The starting design is an antibody Fv directed at a transglycosylase SLT domain-containing protein from Pseudomonadota. Structures and outcomes here come from prediction rather than measurement, and real binding may differ.

Target: MVYYGLAKPSHTWDYARMVCDCLGHGDNRTAMAMLIETAAQETHCGQYRDPTPGGAGRGLCQIDQIAFEDIQRRTREANVGKVFERFNVNIQEVEHSALDNSPLLSMIFCRLFYMLIPEPFPIHVEGRAAYWKRYYNTSCGAGTEAEYIENAKRYTL

Starting design: VH: QVQLQQSGPELVRPGVSVKISCKGSGYTFTEYDMHWVKQSHAKSLEWIGVFDPSDGSANYNQKFKGRATMTVDKSSSTAYMELARLTSEDSAIYYCARSSSNDSDTGIMGYWGQGTSVTVSS VL: DIVLTQSPASLAVSLGQRATISCRASESLKFRPINLLNWFQQKPGQPPKLLISAASNLASGVPARFIGSGSGTDFSLNIHPVEEDDTAMYFCQQDYGPPRTFGGGTKLEIK

Here is the predicted structure of the unmutated complex.
Amino acid sequence: MVYYGLAKPSHTWDYARMVCDCLGHGDNRTAMAMLIETAAQETHCGQYRDPTPGGAGRGLCQIDQIAFEDIQRRTREANVGKVFERFNVNIQEVEHSALDNSPLLSMIFCRLFYMLIPEPFPIHVEGRAAYWKRYYNTSCGAGTEAEYIENAKRYTL
Amino acid sequence: QVQLQQSGPELVRPGVSVKISCKGSGYTFTEYDMHWVKQSHAKSLEWIGVFDPSDGSANYNQKFKGRATMTVDKSSSTAYMELARLTSEDSAIYYCARSSSNDSDTGIMGYWGQGTSVTVSS
Amino acid sequence: DIVLTQSPASLAVSLGQRATISCRASESLKFRPINLLNWFQQKPGQPPKLLISAASNLASGVPARFIGSGSGTDFSLNIHPVEEDDTAMYFCQQDYGPPRTFGGGTKLEIK
Repeated sequence: MVYYGLAKPSHTWDYARMVCDCLGHGDNRTAMAMLIETAAQETHCGQYRDPTPGGAGRGLCQIDQIAFEDIQRRTREANVGKVFERFNVNIQEVEHSALDNSPLLSMIFCRLFYMLIPEPFPIHVEGRAAYWKRYYNTSCGAGTEAEYIENAKRYTL
Repeated sequence: QVQLQQSGPELVRPGVSVKISCKGSGYTFTEYDMHWVKQSHAKSLEWIGVFDPSDGSANYNQKFKGRATMTVDKSSSTAYMELARLTSEDSAIYYCARSSSNDSDTGIMGYWGQGTSVTVSS
Repeated sequence: DIVLTQSPASLAVSLGQRATISCRASESLKFRPINLLNWFQQKPGQPPKLLISAASNLASGVPARFIGSGSGTDFSLNIHPVEEDDTAMYFCQQDYGPPRTFGGGTKLEIK
């Protein structure tokens, strides 16, 4: 069973590529890896649906309400424009719940979330696991760096 | 080595415009944001705005919107900032600054030009 | 606009001692675990130089004796031990909200 509006797990790559082509691939061209690995960790690239009733995260990348609102408030006007021009999406008019049915929106918001973090993406998966834990999952989240690495290995091939 | 080389000092009269250049070298010019910053006589620093050379998008500090215009020439890897309708309060050193990274929009200003002195006198 | 208030405006510190510079923001600069506050050093006749990003992350090539700390609205830059080469202006700068803004600066002198 594949959730969050994906037709199959491998389409995660296509959405990540489309979004990074629009918003940037990063200094070491690791932005796609970061997005795909985040989806692998959060939902096994759409193969795992969080059963928590009223859970805070939405969509393929499990973006919570606080992060979602921060993205809408803090995304630079130029990037709001790029997303609108490329995808015909006004991120200021998106409802948080829409992420549950649109892998494109999930990837857009995931990339925009990471754009609010001033630190570059690490080159190696171990560094990206620590980066995700520190900035995305935060100190209070249940996920671990080891889990991130295992999920990256299992679900991004 | 990332280098930002700015144009030389300007002495101008009130009411005219000035256009400052900033040539980037040692990196792929279109992959990084360029910021502009004003430093007045009192040493205070003011952010003018940020420009994305890849697609021409810009965000201006509202204080400068309508007077400052940021542009680039991709073929020469040169950024420009033009400031119109100058008064004596515009006398300052103007810096270009490249973002440290293109991973994010927060745009830490990691590399700076040497500064361009603009003097507006009657 | 987010106002950054630095204190003191000027300080003189003996060689080898500790210098402490404060920066207070008019609103929280905290985005999740990140505090979007940078520190710059500016020596006479030179452009600003990035010392610290995200409140505490040391920039490349900057000595470990520069230590940034703080969260939310209250931040500090500590320099220990102070060396003669540290004579400069120091500025805090925020990336939290547009426009980006700077503190008024702190002049550090070695007495």

Numbering is sequential along each chain. The heavy-chain CDR-H3 lies along target residues M115 to F121, while heavy-chain aspartates form salt bridges with target R76 and K82. Alongside, the light-chain CDR-L1 covers a largely nonpolar patch that includes target F113, L116, P118 and Y135. Each variant is compared with the best design so far, called the parent sequence.

The first variant combines heavy-chain S104D + light-chain F31N. S104 rests on target M115 and hydrogen-bonds to the backbone of I117, while F31 lies against target D70, F113 and L116. The pair leaves the predicted hold on the target looser than the parent's. No reliable binding geometry emerges. A charge beside backbone carbonyls and the loss of an aromatic ring could each be responsible.

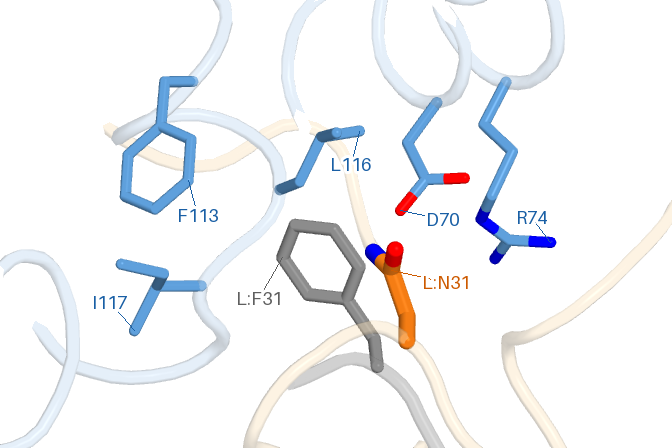
Light-chain F31N among target D70, R74, F113, L116 and I117, with the old side chain gray, the new one orange and target residues blue. The close-ups each come from a single predicted structure, whose polar contacts are dashed; the text counts only contacts that most of the models share.

Heavy-chain D33S + light-chain F31A alters the same phenylalanine and an aspartate paired with target R76. Predicted affinity decreases relative to the parent, and the complex is again uncertain. Serine cannot form the salt bridge and alanine cannot cover the nonpolar patch, so either may contribute.

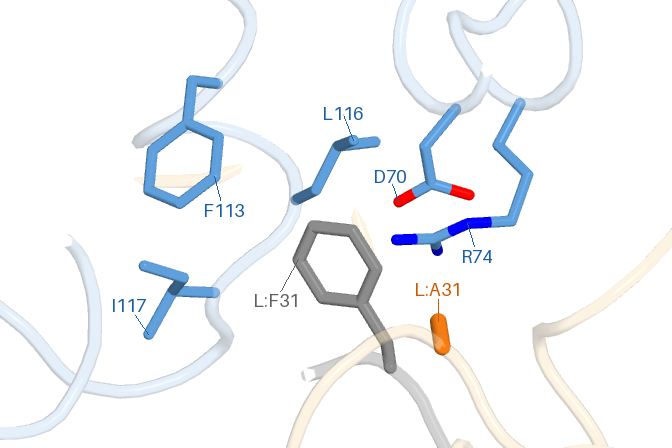
Light-chain F31A with target D70, F113 and L116.

Heavy-chain G107A adds a methyl group to a CDR-H3 position with no consistent target contact. Once it is made, the binder is expected to grip far more tightly, and this variant becomes the parent sequence. A107 only grazes target P118. Heavy-chain T106, however, gains a hydrogen bond to the backbone of target L116, while heavy-chain I108 leaves P118. Alanine has less backbone freedom than glycine and probably steadies the loop in a shape that fits.

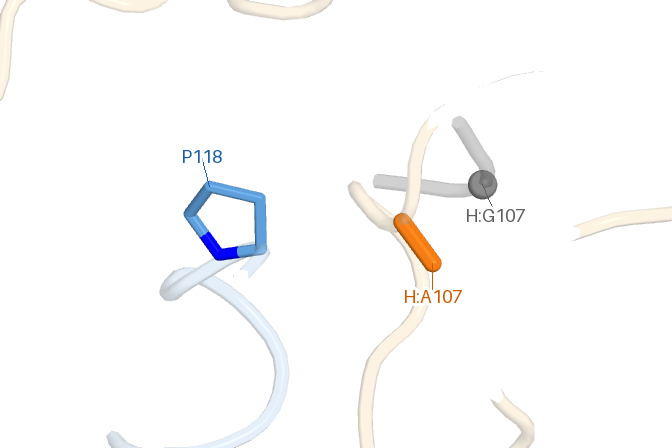
Heavy-chain G107A beside target P118.

In heavy-chain D33T + light-chain Y96F, the aspartate paired with target R76 changes together with a CDR-L3 tyrosine that lies against target R73 and R74 and hydrogen-bonds to both. The modelled hold becomes far looser. T33 and F96 merely brush R76 and R74, respectively. Heavy-chain D52 picks up a salt bridge to R76, but this apparently cannot offset the missing carboxylate and hydroxyl.

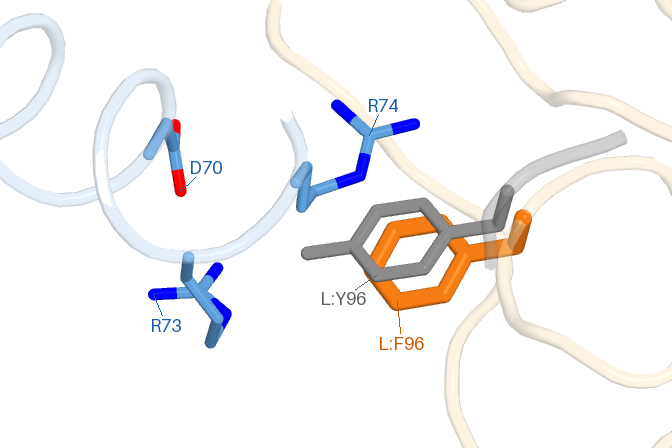
Light-chain Y96F with target D70, R73 and R74.

Heavy-chain A107Q lengthens the side chain that grazes target P118. Computed affinity falls steeply. Q107 finds no lasting partner, and although heavy-chain I108 returns to P118, heavy-chain Y32 and N102 lose their hydrogen bonds to target D27. The larger residue seems to shift the loop, which suggests that a methyl group is about the size this position accommodates.

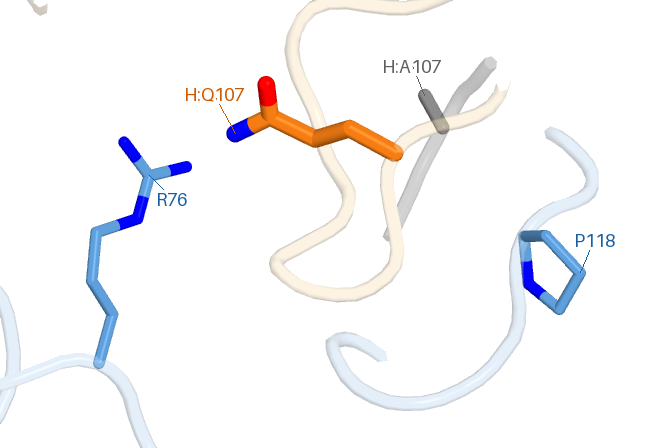
Heavy-chain A107Q near target R76 and P118.

Heavy-chain N59Y replaces a CDR-H2 residue in light contact with target R76, E77 and A78. The binder is predicted to grip more loosely than the parent. Y59 only skims E77, so the ring adds bulk without finding a surface to cover, though such faint contacts do not fully explain the result.

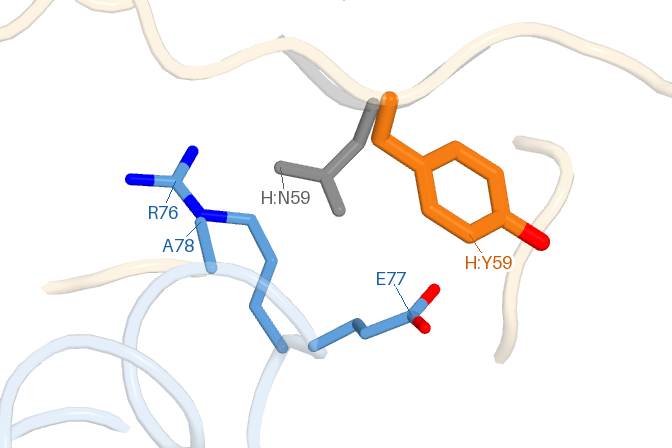
Heavy-chain N59Y with target R76, E77 and A78.

Light-chain L36K changes a leucine that sits against target P118. It leaves the expected hold far looser, with no dependable placement of the binder. Proline offers a nonpolar ring and no partner for an ammonium group, so lysine probably pays for shedding water and gains little in return.

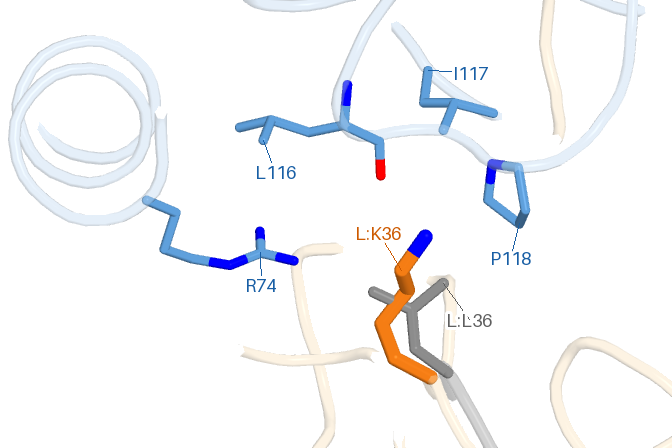
Light-chain L36K, laid onto the parent's pose, with target L116, I117 and P118.

Heavy-chain D33T + D103Y exchanges the partner of target R76 and a CDR-H3 aspartate that touches target G26, P120 and F121. D103 also hydrogen-bonds to target R111 and the backbones of D27 and F121, while lying near the like charge of D27. Predicted affinity drops sharply, and the arrangement of the complex is unresolved. Tyrosine may be too large for this polar niche, but D33T prevents a separate judgment.

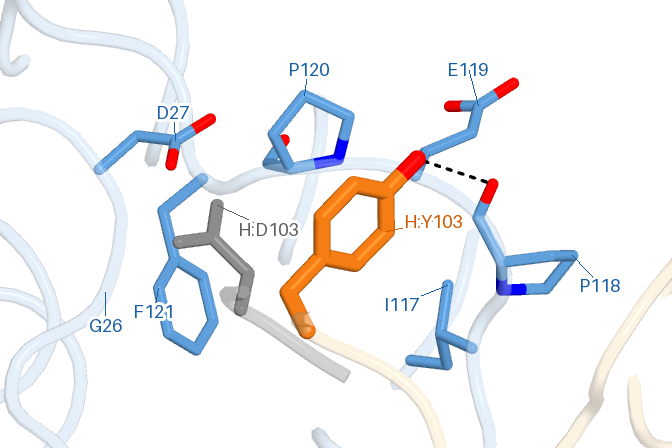
Heavy-chain D103Y with target G26, D27, P120 and F121.

Heavy-chain S57L + light-chain F31L introduces leucine at two sites. S57 skims target A78 and K82, and F31 now contacts target D70, F113, L116 and I117. The modelled grip is much weaker than the parent's. L57 settles against A78, while L31 keeps D70 and L116 and reaches R74 but gives up F113 and I117. Light-chain R32 also loses target F113, and light-chain Y96 its hydrogen bond to target R73, although new bonds form to target R134 and Y135. Leucine may be a poor substitute for the flat ring, but its effect is not isolated.

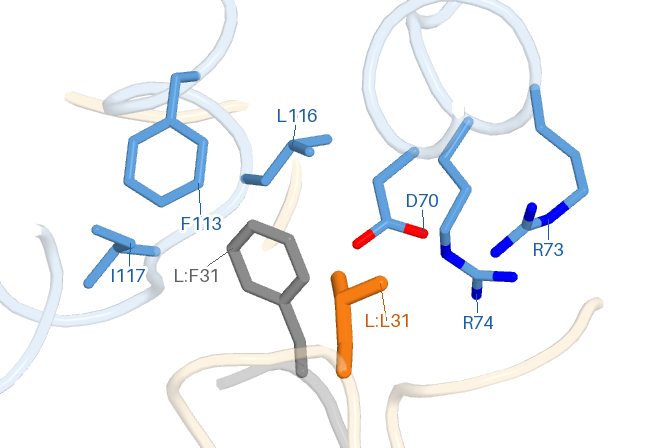
Light-chain F31L with target D70, R74, F113, L116 and I117.

Heavy-chain D33A + D55F replaces aspartates that pair with target R76 and K82, respectively. The predicted hold is looser. A33 scarcely reaches R76, whereas F55 spreads over target A78, G81, K82 and E85, and heavy-chain S54 gains a hydrogen bond to K82. The added contact apparently does not repay the lost charge pairing on this basic surface.

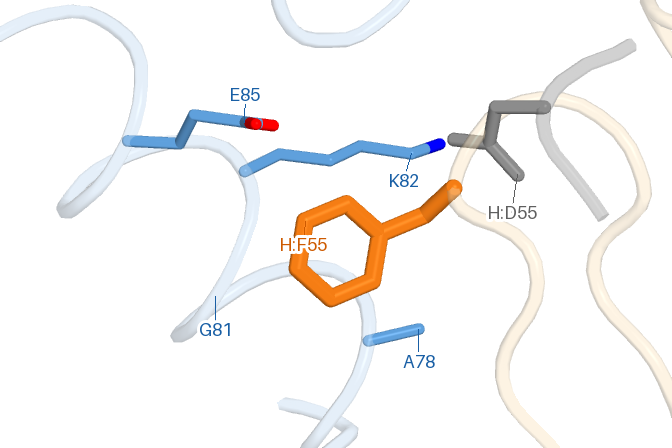
Heavy-chain D55F with target A78, G81, K82 and E85.

Light-chain F31N + R32Y changes the phenylalanine together with its neighbor, an arginine that pairs with target D64, lies against F113 and hydrogen-bonds to the backbones of Y135 and Y136. Expected affinity decreases greatly, and no trustworthy pose is found. The likely cost is that CDR-L1 gives up both nonpolar cover and a salt bridge.

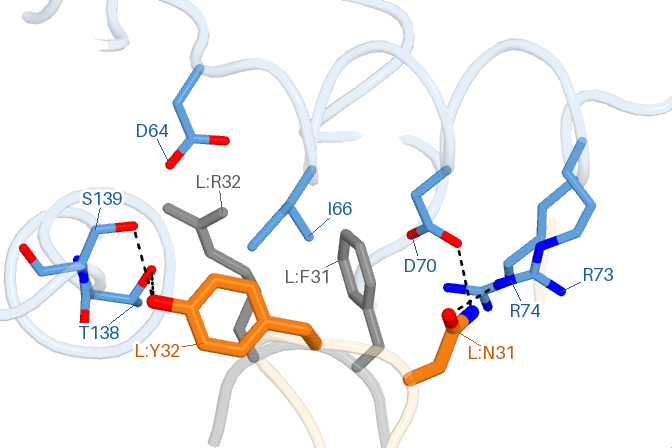
Light-chain F31N + R32Y with target D64, I66, D70 and T138.

Heavy-chain D105I replaces a CDR-H3 residue that forms a salt bridge with target R76, hydrogen-bonds to N79 and meets M115 backbone to backbone. The binder is predicted to grip far more loosely and has no well-defined position. Isoleucine can satisfy neither the arginine nor the asparagine, and its branched side chain may also disturb the backbone pairing.

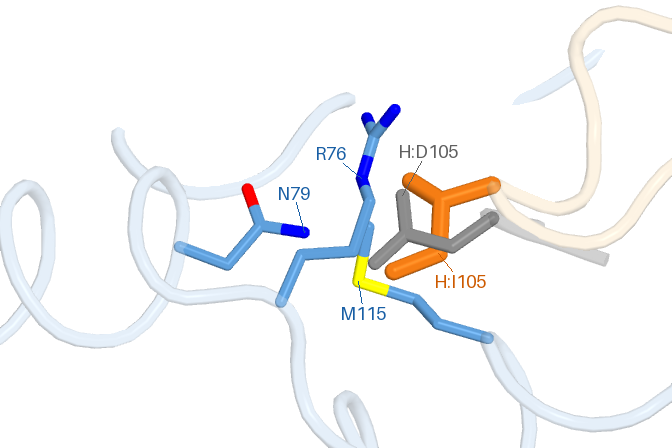
Heavy-chain D105I with target R76, N79 and M115.

Heavy-chain S101N + light-chain I34V alters a serine that now only brushes target D27 and P120, and an isoleucine resting on target Y135. The computed hold is tighter, and both changes pass into the parent sequence. N101 hydrogen-bonds to the backbone of target P118 and lies against P120, while V34 touches both P118 and Y135. Heavy-chain N102 loses contact with target D27. The longer amide and shorter hydrocarbon plausibly improve the fit around P118, though their shares are unknown.

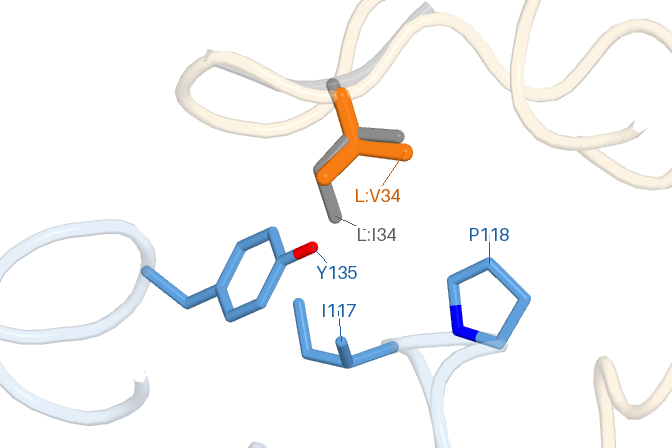
Light-chain I34V with target I117, P118 and Y135.

Light-chain P33S + P98E replaces two prolines, the first lying against target R134 and Y135, the second in CDR-L3 without a steady partner. Predicted affinity increases greatly, and both changes are kept. S33 hydrogen-bonds to the backbone of target R134, which proline cannot do, and E98 forms a salt bridge with target R76. Heavy-chain D33 and S104 gain hydrogen bonds to target H25 and the M115 backbone, respectively, while light-chain N57 loses one to target E119. Either new side chain, or the removal of proline's constraints, could account for the gain.

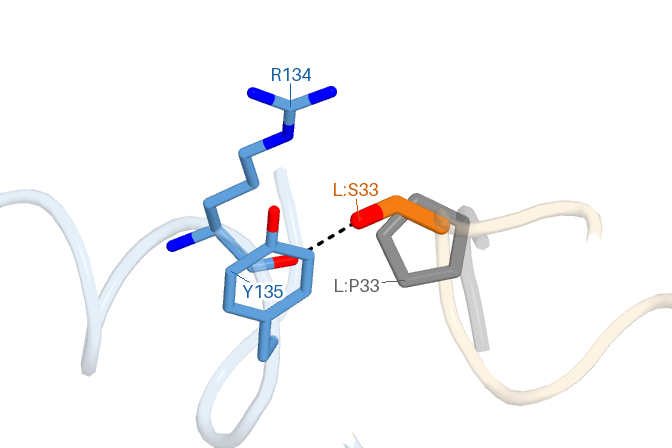
Light-chain P33S with target R134 and Y135.

The best design thus carries heavy-chain S101N + G107A and light-chain P33S + I34V + P98E. It is predicted to bind far better than the start, with a confidently modelled interface.

Final design: VH: QVQLQQSGPELVRPGVSVKISCKGSGYTFTEYDMHWVKQSHAKSLEWIGVFDPSDGSANYNQKFKGRATMTVDKSSSTAYMELARLTSEDSAIYYCARSSNNDSDTAIMGYWGQGTSVTVSS VL: DIVLTQSPASLAVSLGQRATISCRASESLKFRSVNLLNWFQQKPGQPPKLLISAASNLASGVPARFIGSGSGTDFSLNIHPVEEDDTAMYFCQQDYGEPRTFGGGTKLEIK

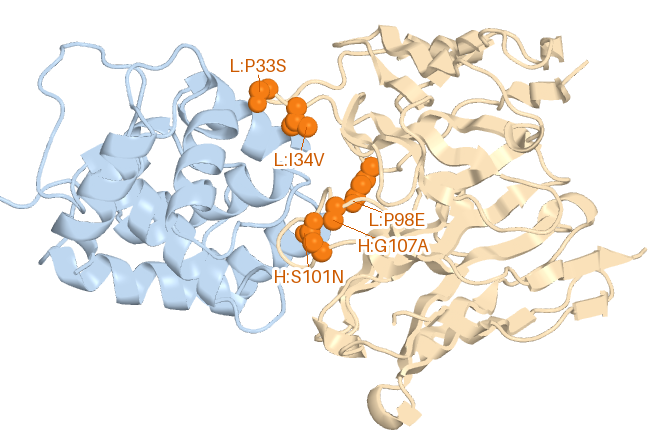
The final complex, with the target pale blue, the binder pale orange and side chains that differ from the start as orange spheres.

The predictions favor a binder that surrounds target R76 with carboxylates, from heavy-chain D105 and, on evidence from paired changes, heavy-chain D33 and light-chain E98. Heavy-chain D52 and D55 similarly meet target K82, and light-chain R32 complements target D64. Along target M115 to F121, they favor compact polar residues at heavy-chain 101 and 103 to 106 that can hydrogen-bond to the target backbone, with alanine at 107.

The nonpolar patch appears to suit light-chain F31 over target F113 and L116, and light-chain V34 and L36 against target P118. At its edges, light-chain S33 and Y96 supply hydrogen bonds to the target R134 backbone and to R73. The clearest things to avoid, each predicted to weaken binding on its own, are lysine at light-chain 36, isoleucine at heavy-chain 105, and bulky replacements at heavy-chain 59 or 107.